The target is S-adenosylmethionine decarboxylase from Bacteroidota.

Target sequence: MYQPGLHLICDCLSEETTQLSDFNACQILLNQLIESEGLSKIGEVYHNFPSGGFTGVVCLTESHISIHTWPEFGRITFDVFLSNYQKVNNQIAHRIYAKLIELFNANVIASHEINR

Starting antibody Fv, numbered sequentially along each chain: VH: EVQLVESGGGLVQPGGSLRLSCAASGFILGYKTMNWVRQAPGKGLEWVGEIKSKRKGSTTHYAESVKGRFTISRDDSKNSLYLQMNSLKTEDTAVYYCARMFFAFLRGNILSASFDPWGQGTTVTVSS VL: DIVMTQTPLSLSVTPGQPASISCKSSQSLENDYHFNALNWVLQKPGQSPQRLIYEASSRSSGVPDRFSGSGSGTDFTLKISRVEAEDVGVYYCMQTYGLITFGQGTKLEIK

Modelled complex:
Amino acid sequence: MYQPGLHLICDCLSEETTQLSDFNACQILLNQLIESEGLSKIGEVYHNFPSGGFTGVVCLTESHISIHTWPEFGRITFDVFLSNYQKVNNQIAHRIYAKLIELFNANVIASHEINR
Amino acid sequence: EVQLVESGGGLVQPGGSLRLSCAASGFILGYKTMNWVRQAPGKGLEWVGEIKSKRKGSTTHYAESVKGRFTISRDDSKNSLYLQMNSLKTEDTAVYYCARMFFAFLRGNILSASFDPWGQGTTVTVSS
Amino acid sequence: DIVMTQTPLSLSVTPGQPASISCKSSQSLENDYHFNALNWVLQKPGQSPQRLIYEASSRSSGVPDRFSGSGSGTDFTLKISRVEAEDVGVYYCMQTYGLITFGQGTKLEIK
């Protein structure tokens, strides 16, 4: 029986200009979380833009994490999607979500929780 | 660099009033819930009250020990937090700290919350 | 109000030896998302408090990995695997589930 995954979607503001402008801290955090939570990364793309800000997408065996930042607006959009195929990952998704909020010291404008 | 600097402490007689200030730098104070915490001489930490972020309506909440006597406010133009203390008692003698609250929210629910940073503190002494 | 009880209230530890501090709450600090609203705060001599551990087990930036937090519900523990001289101070547990309350504090000294 198919079990829907958990997709957490966040739109938020941040004043942390350093973290918003360079993917390095975010990449380190996500690599640490993927390892400590027992997830498996199959690929990733991170790109710093010359104007500031970055895009990052991490492909996992069962889902993804994506992040886009806009330092000129102090804004982040990100999502965490983990499947529940071989094990229930809902708590892992919530923990990664909370850690991303903390990394950017972010103020949530809107967030959504979707089972799919 | 994110900093919180308290000021306005001093010596005051019982029944008197005093206003403490907390100046924030490195972040916009009105985007965060802010707190006052105090520490009586030789004692532990005691929460005094909070003011919610602007997005949460800037509502305030107080410990029972200070409710009705203390008022927390914010001045966004000065990026500063205030604690107005009236009808002071000797048991209000303490070092007063301001602290920034951080919340991780999901659909209006709090996943986690913590204080970071804390200010350096300002000393209030209430004695005759 | 949620009552936070720390034990011991004082510790004297030989450098390089472990230390452990217990914090118990009068009610569960676990929310519906299974996060535990328990923080550890360190106040070094002559300094203001600083965040050490949040959400029961997450270390703040710059906190050495010899510090670890554990526990859930009503029972929480802070461990220092190898105490160093700079670890002296008073350790407070703090809950953010309801109106914020602190434990009594545990004073850590080097003997």
């Amino acid at each position: 029986m198919y079990q829907p995954g958990l997709h957490l979607i966040c739109d938020c503001l941040s004043e942390e200009t350093t973290q918003l402008s360079d993917f390095n801290a975010c990449q380190i955090l996500l690599n640490q979380l993927i390892e400590s939570e027992g997830l498996s990364k199959i690929g990733e793309v991170y790109h710093n833009f010359p104007s500031g800000g970055f895009t990052g997408v991490v492909c996992l065996t069962e889902s993804h994490i994506s992040i886009h930042t806009w330092p000129e607006f102090g804004r982040i959009t990100f999502d965490v999607f983990l499947s529940n195929y071989q094990k229930v990952n809902n708590q892992i998704a919530h923990r990664i979500y909370a850690k991303l909020i903390e990394l950017f010291n972010a103020n949530v404008i809107a967030s959504h929780e979707i089972n799919r | 660099e994110v900093q919180l600097v308290e000021s306005g402490g001093g010596l005051v007689q019982p029944g008197g009033s005093l206003r403490l200030s907390c100046a924030a730098s490195g972040f916009i104070l009105g985007y965060k819930t802010m707190n006052w915490v105090r520490q009586a001489p030789g004692k532990g930490l005691e929460w005094v009250g909070e003011i919610k972020s602007k997005r949460k309506g800037s509502t305030t909440h107080y410990a029972e020990s200070v409710k009705g006597r203390f008022t927390i406010s914010r001045d966004d133009s000065k990026n500063s937090l205030y604690l107005q203390m009236n009808s002071l008692k000797t048991e209000d003698t303490a070092v007063y700290y301001c602290a920034r609250m951080f919340f991780a929210f999901l659909r209006g629910n709090i996943l986690s919350a913590s204080f970071d940073p804390w200010g350096q503190g300002t000393t209030v002494t209430v004695s005759s | 109000d949620i009552v936070m009880t720390q034990t011991p209230l004082s510790l004297s530890v030989t450098p390089g030896q472990p230390a452990s501090i217990s914090c118990k709450s009068s009610q569960s600090l676990e929310n519906d998302y299974h996060f535990n609203a328990l923080n550890w705060v360190l106040q070094k001599p002559g300094q203001s408090p600083q965040r050490l551990i949040y959400e029961a087990s997450s270390r703040s930036s710059g906190v050495p990995d010899r510090f670890s937090g554990s526990g859930s519900g009503t029972d929480f523990t802070l461990k220092i695997s190898r105490v160093e001289a700079e670890d002296v101070g008073v350790y407070y547990c703090m809950q953010t589930y309801g109106l914020i309350t602190f434990g009594q504090g545990t004073k850590l000294e080097i003997k």

Every structure and outcome here is a computational prediction, and none has been measured in a lab.

## Light-chain H34G

Light-chain H34, in CDR-L1, rests against target Q91. Does H34G leave predicted binding unchanged?

Result: Yes, essentially, so the starting design remains the parent sequence, the one we mutate next. Glycine hardly reaches target Q91, which suggests that the histidine contact contributes little.

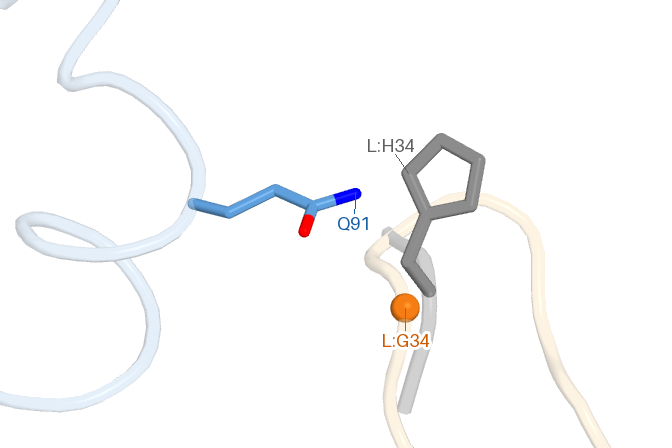
Light-chain H34G beside target Q91, with the old side chain in gray, the new residue in orange and target residues in blue. Dashes in these pictures mark polar contacts in a single prediction; only those that persist from model to model count as bonds in the text.

## Light-chain Y54W

Light-chain Y54, a framework residue, lies against target E102 and hydrogen-bonds to it. Should the Y54W variant bind worse than the parent sequence?

Result: Yes, it is predicted to bind worse, and tyrosine stays. The variant cannot be placed reliably on the target. Tryptophan is bulkier and lacks the hydroxyl, and either difference could matter.

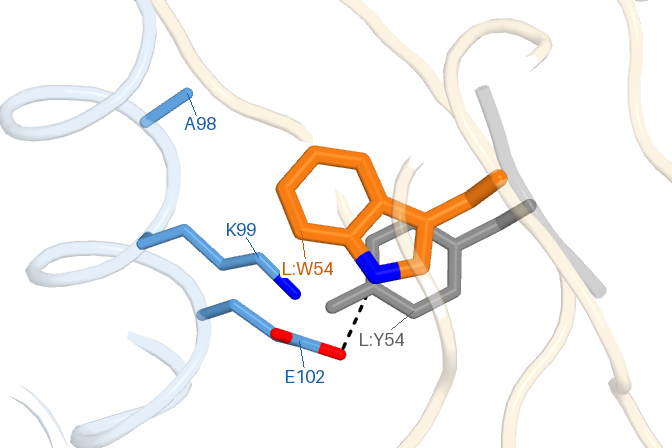
Light-chain Y54W with target A98, K99 and E102.

## Heavy-chain L111Y

Heavy-chain L111, in CDR-H3, sits against Y97 on a target helix. What's the likely effect of L111Y?

Result: A large predicted loss in binding, so leucine is kept. No dependable bound structure emerges, but a longer, rigid aromatic side chain may not fit where leucine meets the target's ring.

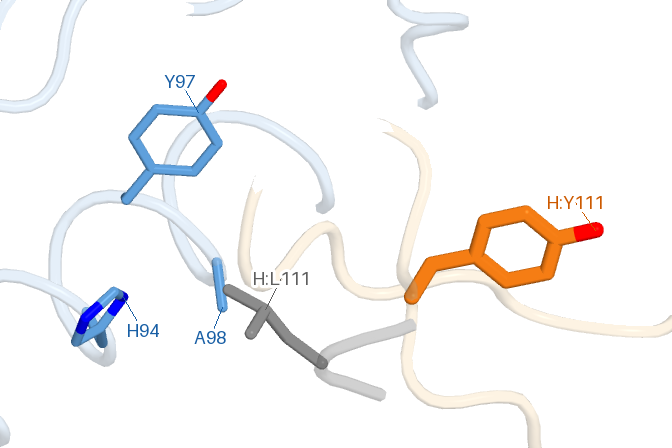
Heavy-chain L111Y with target H94, Y97 and A98.

## Heavy-chain L106F

Heavy-chain L106, also in CDR-H3, touches target L8 and Y97. Is binding lost with L106F?

Result: Yes, predicted binding declines sharply, and the mutation is dropped. The new contacts are uncertain. Both side chains are hydrophobic, so the likelier problem is the size and flat shape of phenylalanine.

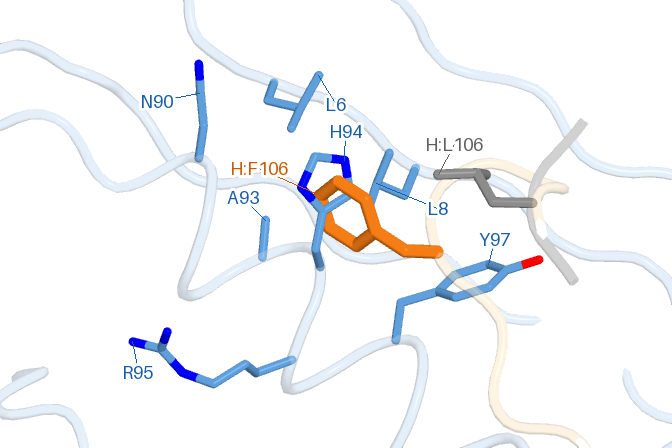
Heavy-chain L106F laid onto the parent's pose, near target L8, A93, H94 and Y97.

## Heavy-chain F102N

Heavy-chain F102, in CDR-H3, presses against target I101, E102 and N105. Does F102N leave binding unchanged?

Result: No, predicted binding goes up greatly, and this variant becomes the parent sequence. Asparagine only grazes target N105, and light-chain Y54 loses its hydrogen bond to target E102, so the contacts do not explain the gain. One possibility is that the phenyl ring crowds this partly polar patch, and a small polar residue lets the loop settle.

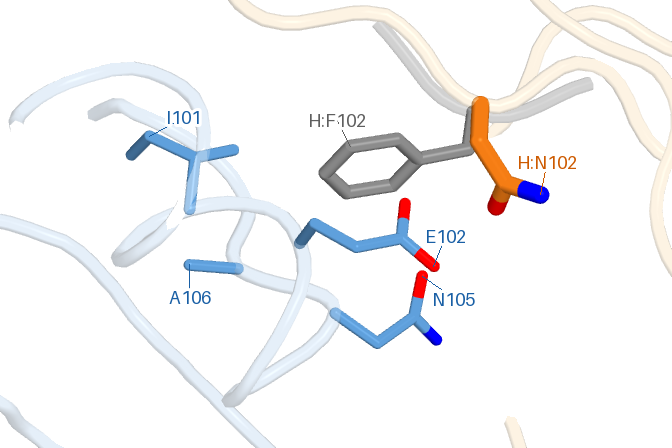
Heavy-chain F102N with target I101, E102, N105 and A106.

## Light-chain F35M

Light-chain F35, in CDR-L1, covers H94, R95 and A98 on the target helix. Should we expect F35M to bind worse than the parent sequence?

Result: Yes, the prediction is worse, so phenylalanine stays. Methionine still touches target H94 and R95 but loses A98, while light-chain Y54 picks up a contact with target K99. A flexible chain probably covers this helix face less well than a broad ring.

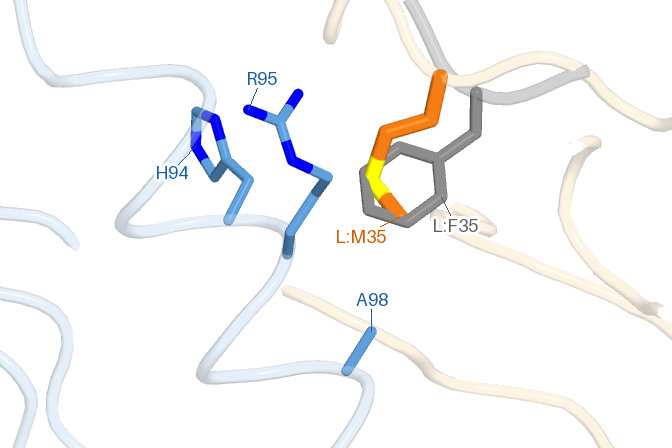
Light-chain F35M with target H94, R95 and A98.

## Heavy-chain F103Y + A104R

In CDR-H3, heavy-chain F103 just brushes target I101, while heavy-chain A104 nestles against target A98 and I101. What's the likely effect of F103Y + A104R?

Result: A steep fall in predicted binding, and neither mutation is kept. There is no trustworthy structure to inspect. Putting a long, charged arginine where a methyl group meets the helix is a plausible cause, but this variant cannot separate the two mutations.

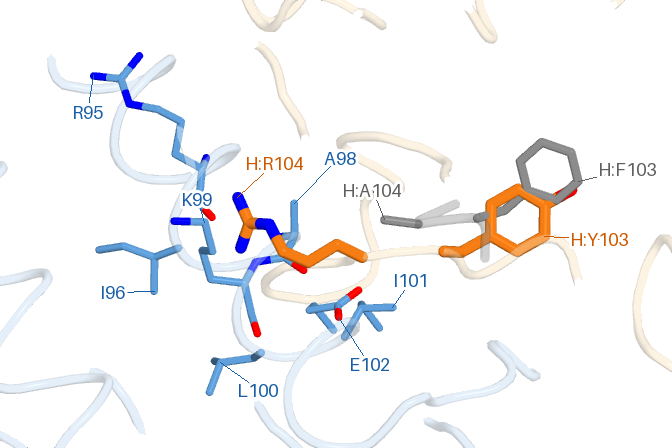
Heavy-chain F103Y + A104R laid onto the parent's pose, near target A98, K99, I101 and E102.

## Heavy-chain I28D

Heavy-chain I28, in CDR-H1, leans on the target loop residue E15 and makes a backbone hydrogen bond to it. Is binding lost with I28D?

Result: Yes, computed binding drops a long way, and the parent sequence stands. The bound arrangement is unclear, but aspartate would put a negative charge beside the target's glutamate, so repulsion is a reasonable guess.

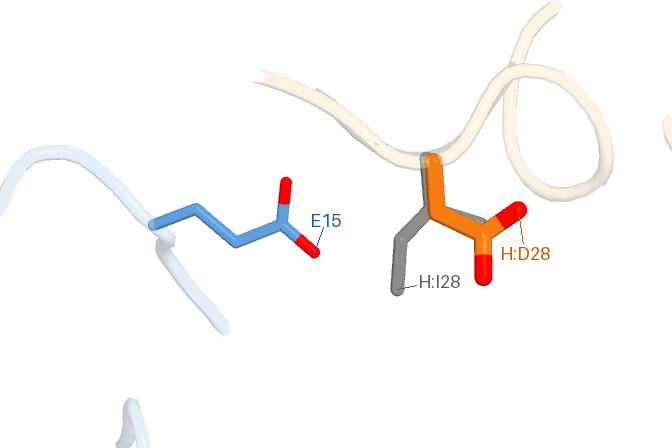
Heavy-chain I28D laid onto the parent's pose, beside target E15.

## Heavy-chain N102Y

Heavy-chain N102 makes only a glancing contact with target N105. Does N102Y leave binding unchanged?

Result: No, predicted binding goes far down, and asparagine stays. The tyrosine's contacts cannot be assigned with confidence. Both aromatic residues tried here fare much worse than asparagine, which points to limited room for a ring, even one with a polar tip.

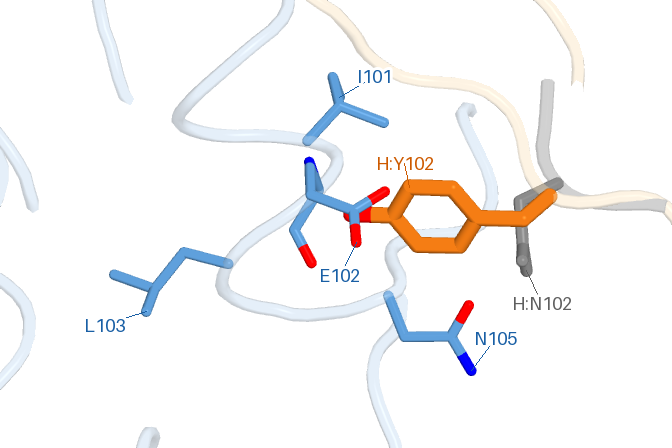
Heavy-chain N102Y laid onto the parent's pose, near target I101, E102 and N105.

## Heavy-chain I28T

Heavy-chain I28 meets target E15 through close packing and a backbone hydrogen bond. Should the I28T variant bind worse than the parent sequence?

Result: No, it is predicted to bind better, and I28T joins F102N in the parent sequence. Threonine keeps the backbone bond and adds a side-chain hydrogen bond to target E15, and heavy-chain Y31 now rests against that glutamate too. Threonine probably suits the spot because it is branched like isoleucine and offers the carboxylate a hydrogen-bond donor, which neither isoleucine nor charged aspartate has in its side chain.

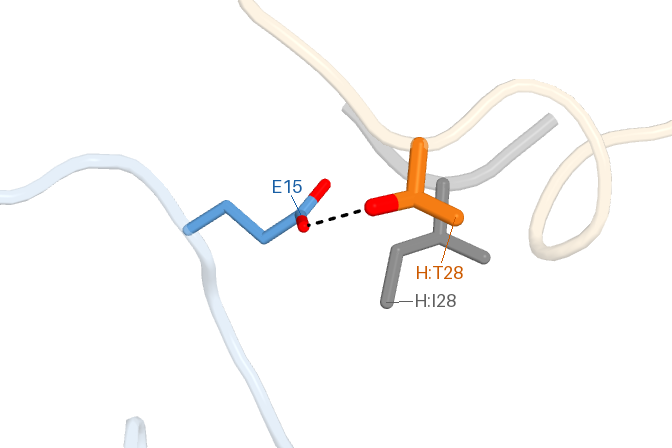
Heavy-chain I28T beside target E15.

## Light-chain Y54E

In the current parent sequence, light-chain Y54 lies against target E102 without a hydrogen bond. What's the likely effect of Y54E?

Result: A large loss in modelled binding, so tyrosine is retained. The variant has no reliable placement. Glutamate removes the ring and would bring a like charge toward target E102. Given the tryptophan result, this position seems to prefer a neutral ring of moderate size.

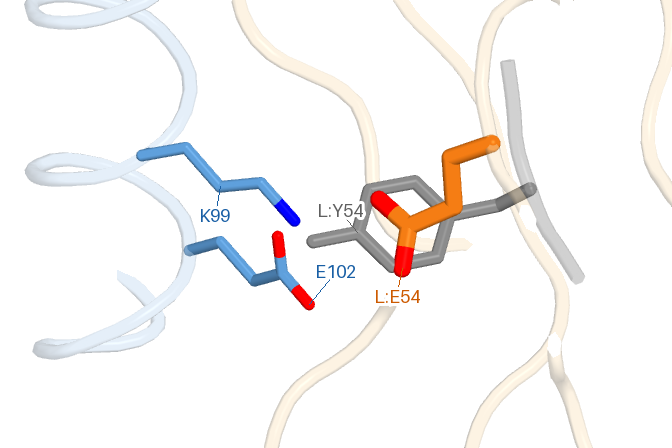
Light-chain Y54E with target K99 and E102.

## Heavy-chain F27H + R55S

Heavy-chain F27, in CDR-H1, skims target E15, and heavy-chain R55, in CDR-H2, now only just reaches target V108 and I109. Is binding lost with F27H + R55S?

Result: Yes, predicted binding declines heavily, and both mutations are discarded. Such faint contacts do not account for the loss, and the variant's structure is too uncertain to help. The phenylalanine might support its loop, or the arginine might supply useful charge, but neither is tested alone.

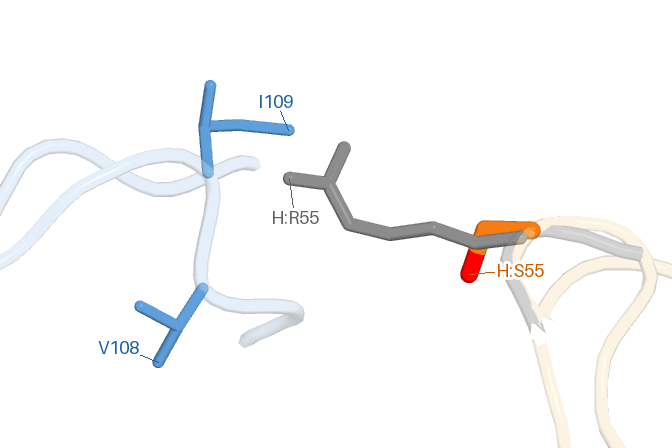
Heavy-chain R55S laid onto the parent's pose, near target V108 and I109.

## Light-chain F35H

Light-chain F35 still spans target H94, R95 and A98. Does F35H leave binding unchanged?

Result: No, computed binding goes down sharply, and phenylalanine stays. No clear binding geometry comes out. Histidine is aromatic but smaller and more polar, so together with methionine it suggests that this site favors a side chain that is both broad and hydrophobic.

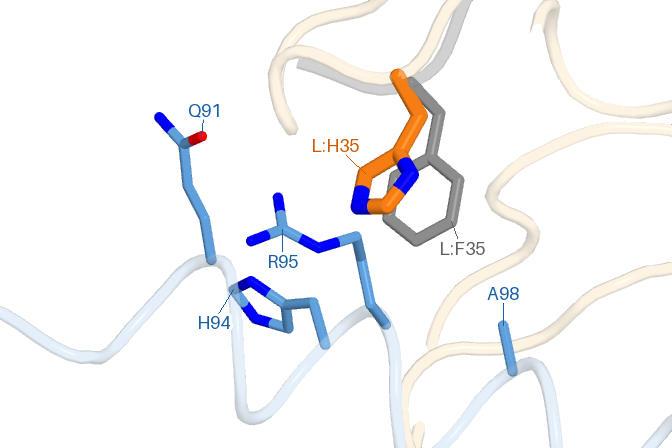
Light-chain F35H laid onto the parent's pose, near target Q91, H94, R95 and A98.

## Heavy-chain R100Y

Heavy-chain R100, at the base of CDR-H3, has only marginal contact with target N105. What's the likely effect of R100Y?

Result: A major loss in predicted binding, so arginine is kept. The new contacts are unresolved, and the old one explains little. An arginine here often helps shape CDR-H3 in antibodies, so the damage may be indirect.

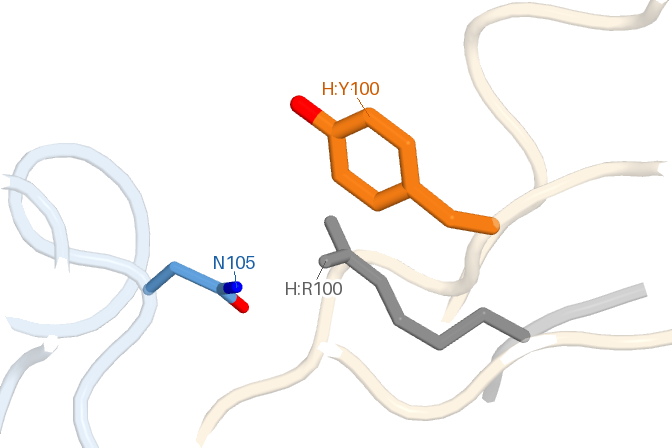
Heavy-chain R100Y beside target N105.

## Heavy-chain F103I + F105E

Heavy-chain F103 lightly touches target I101 and A106. Further along CDR-H3, heavy-chain F105 sits against target V108 and makes a backbone hydrogen bond to target Y97. Is binding lost with F103I + F105E?

Result: No, predicted binding improves, and both mutations enter the parent sequence. The new residues make the same contacts as the old ones. Elsewhere, heavy-chain D116 is no longer close to target E102, and separating those two negative charges may explain the gain. The credit belongs to the pair, since neither mutation is tried alone.

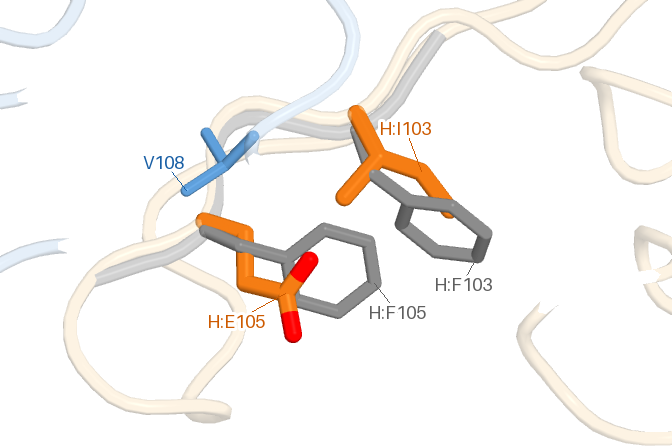
Heavy-chain F103I + F105E with target V108.

## Heavy-chain I103V

Heavy-chain I103 is only just in reach of target I101 and A106. Does binding decline with I103V?

Result: No, predicted binding is preserved, and with no clear gain the parent sequence keeps isoleucine. Valine makes the same slight contacts, so the extra carbon appears to matter little.

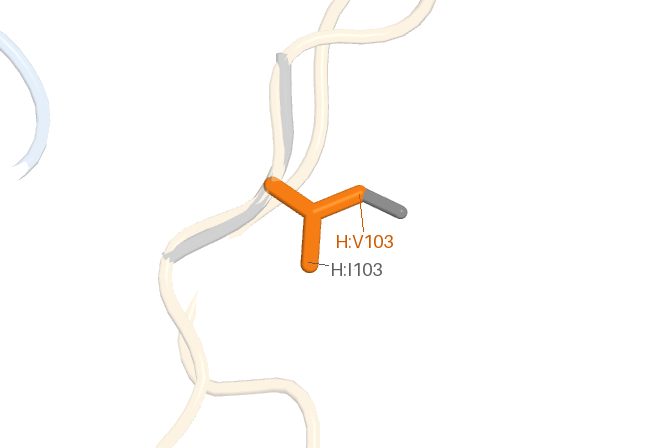
Heavy-chain I103V, with no target residue close enough to be drawn.

## Light-chain S58Y

Light-chain S58, in CDR-L2, hydrogen-bonds to target K99. Does S58Y leave binding unchanged?

Result: Yes, the prediction is about the same, and serine stays. The new tyrosine lies against target K99 without a hydrogen bond, while light-chain Y54 switches from packing against that lysine to hydrogen-bonding with it. The two positions trade roles, which probably evens out the effect.

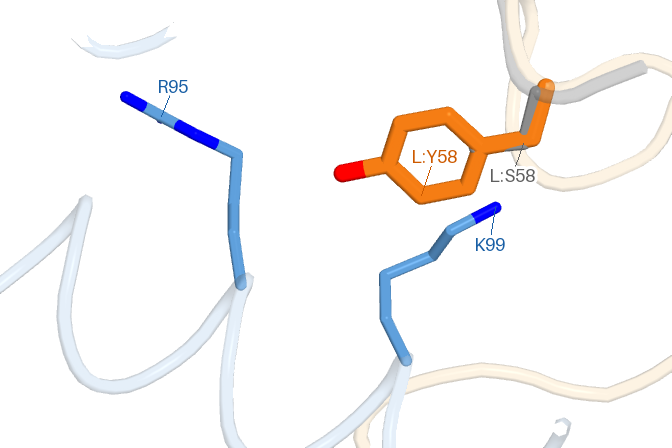
Light-chain S58Y with target R95 and K99.

## What this target wants

The best design overall carries heavy-chain I28T + F102N + F103I + F105E and is predicted to bind far better than the starting design.

Final sequence: VH: EVQLVESGGGLVQPGGSLRLSCAASGFTLGYKTMNWVRQAPGKGLEWVGEIKSKRKGSTTHYAESVKGRFTISRDDSKNSLYLQMNSLKTEDTAVYYCARMNIAELRGNILSASFDPWGQGTTVTVSS VL: DIVMTQTPLSLSVTPGQPASISCKSSQSLENDYHFNALNWVLQKPGQSPQRLIYEASSRSSGVPDRFSGSGSGTDFTLKISRVEAEDVGVYYCMQTYGLITFGQGTKLEIK

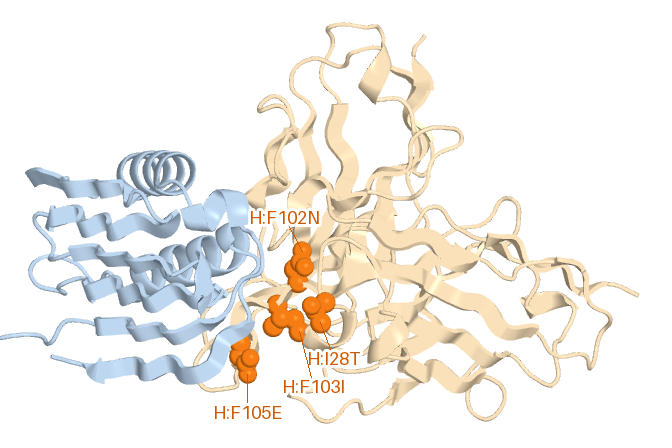
The final complex, with the target in pale blue, the binder in pale orange and the side chains that differ from the start as orange spheres.

The modelled interface centers on the target's helical stretch from Q91 to E102. Against it, the predictions favor leucine over aromatic rings at heavy-chain 106 and 111, both on target Y97, and probably a small residue at heavy-chain 104. They favor phenylalanine at light-chain 35, across target H94, R95 and A98, and tyrosine at light-chain 54, beside target K99 and E102.

Polar contacts surround this center. The predictions favor a neutral hydrogen-bond donor, threonine, at heavy-chain 28 facing target E15, and a small polar asparagine at heavy-chain 102. Heavy-chain I103 and E105 together do better than two phenylalanines, with valine about as good at 103. Heavy-chain K32 hydrogen-bonds to target N105 and N107, heavy-chain R107 forms a salt bridge with target E113, and light-chain R51 forms one with target E102, although no variant tests these three. Light-chain 34 and 58 each tolerate the one substitution tried.

The predictions argue against adding bulk along the helix and against acidic side chains at heavy-chain 28 or light-chain 54, where they would face target glutamates. They also favor keeping heavy-chain R100 and the heavy-chain F27 and R55 pair, even though these residues scarcely touch the target.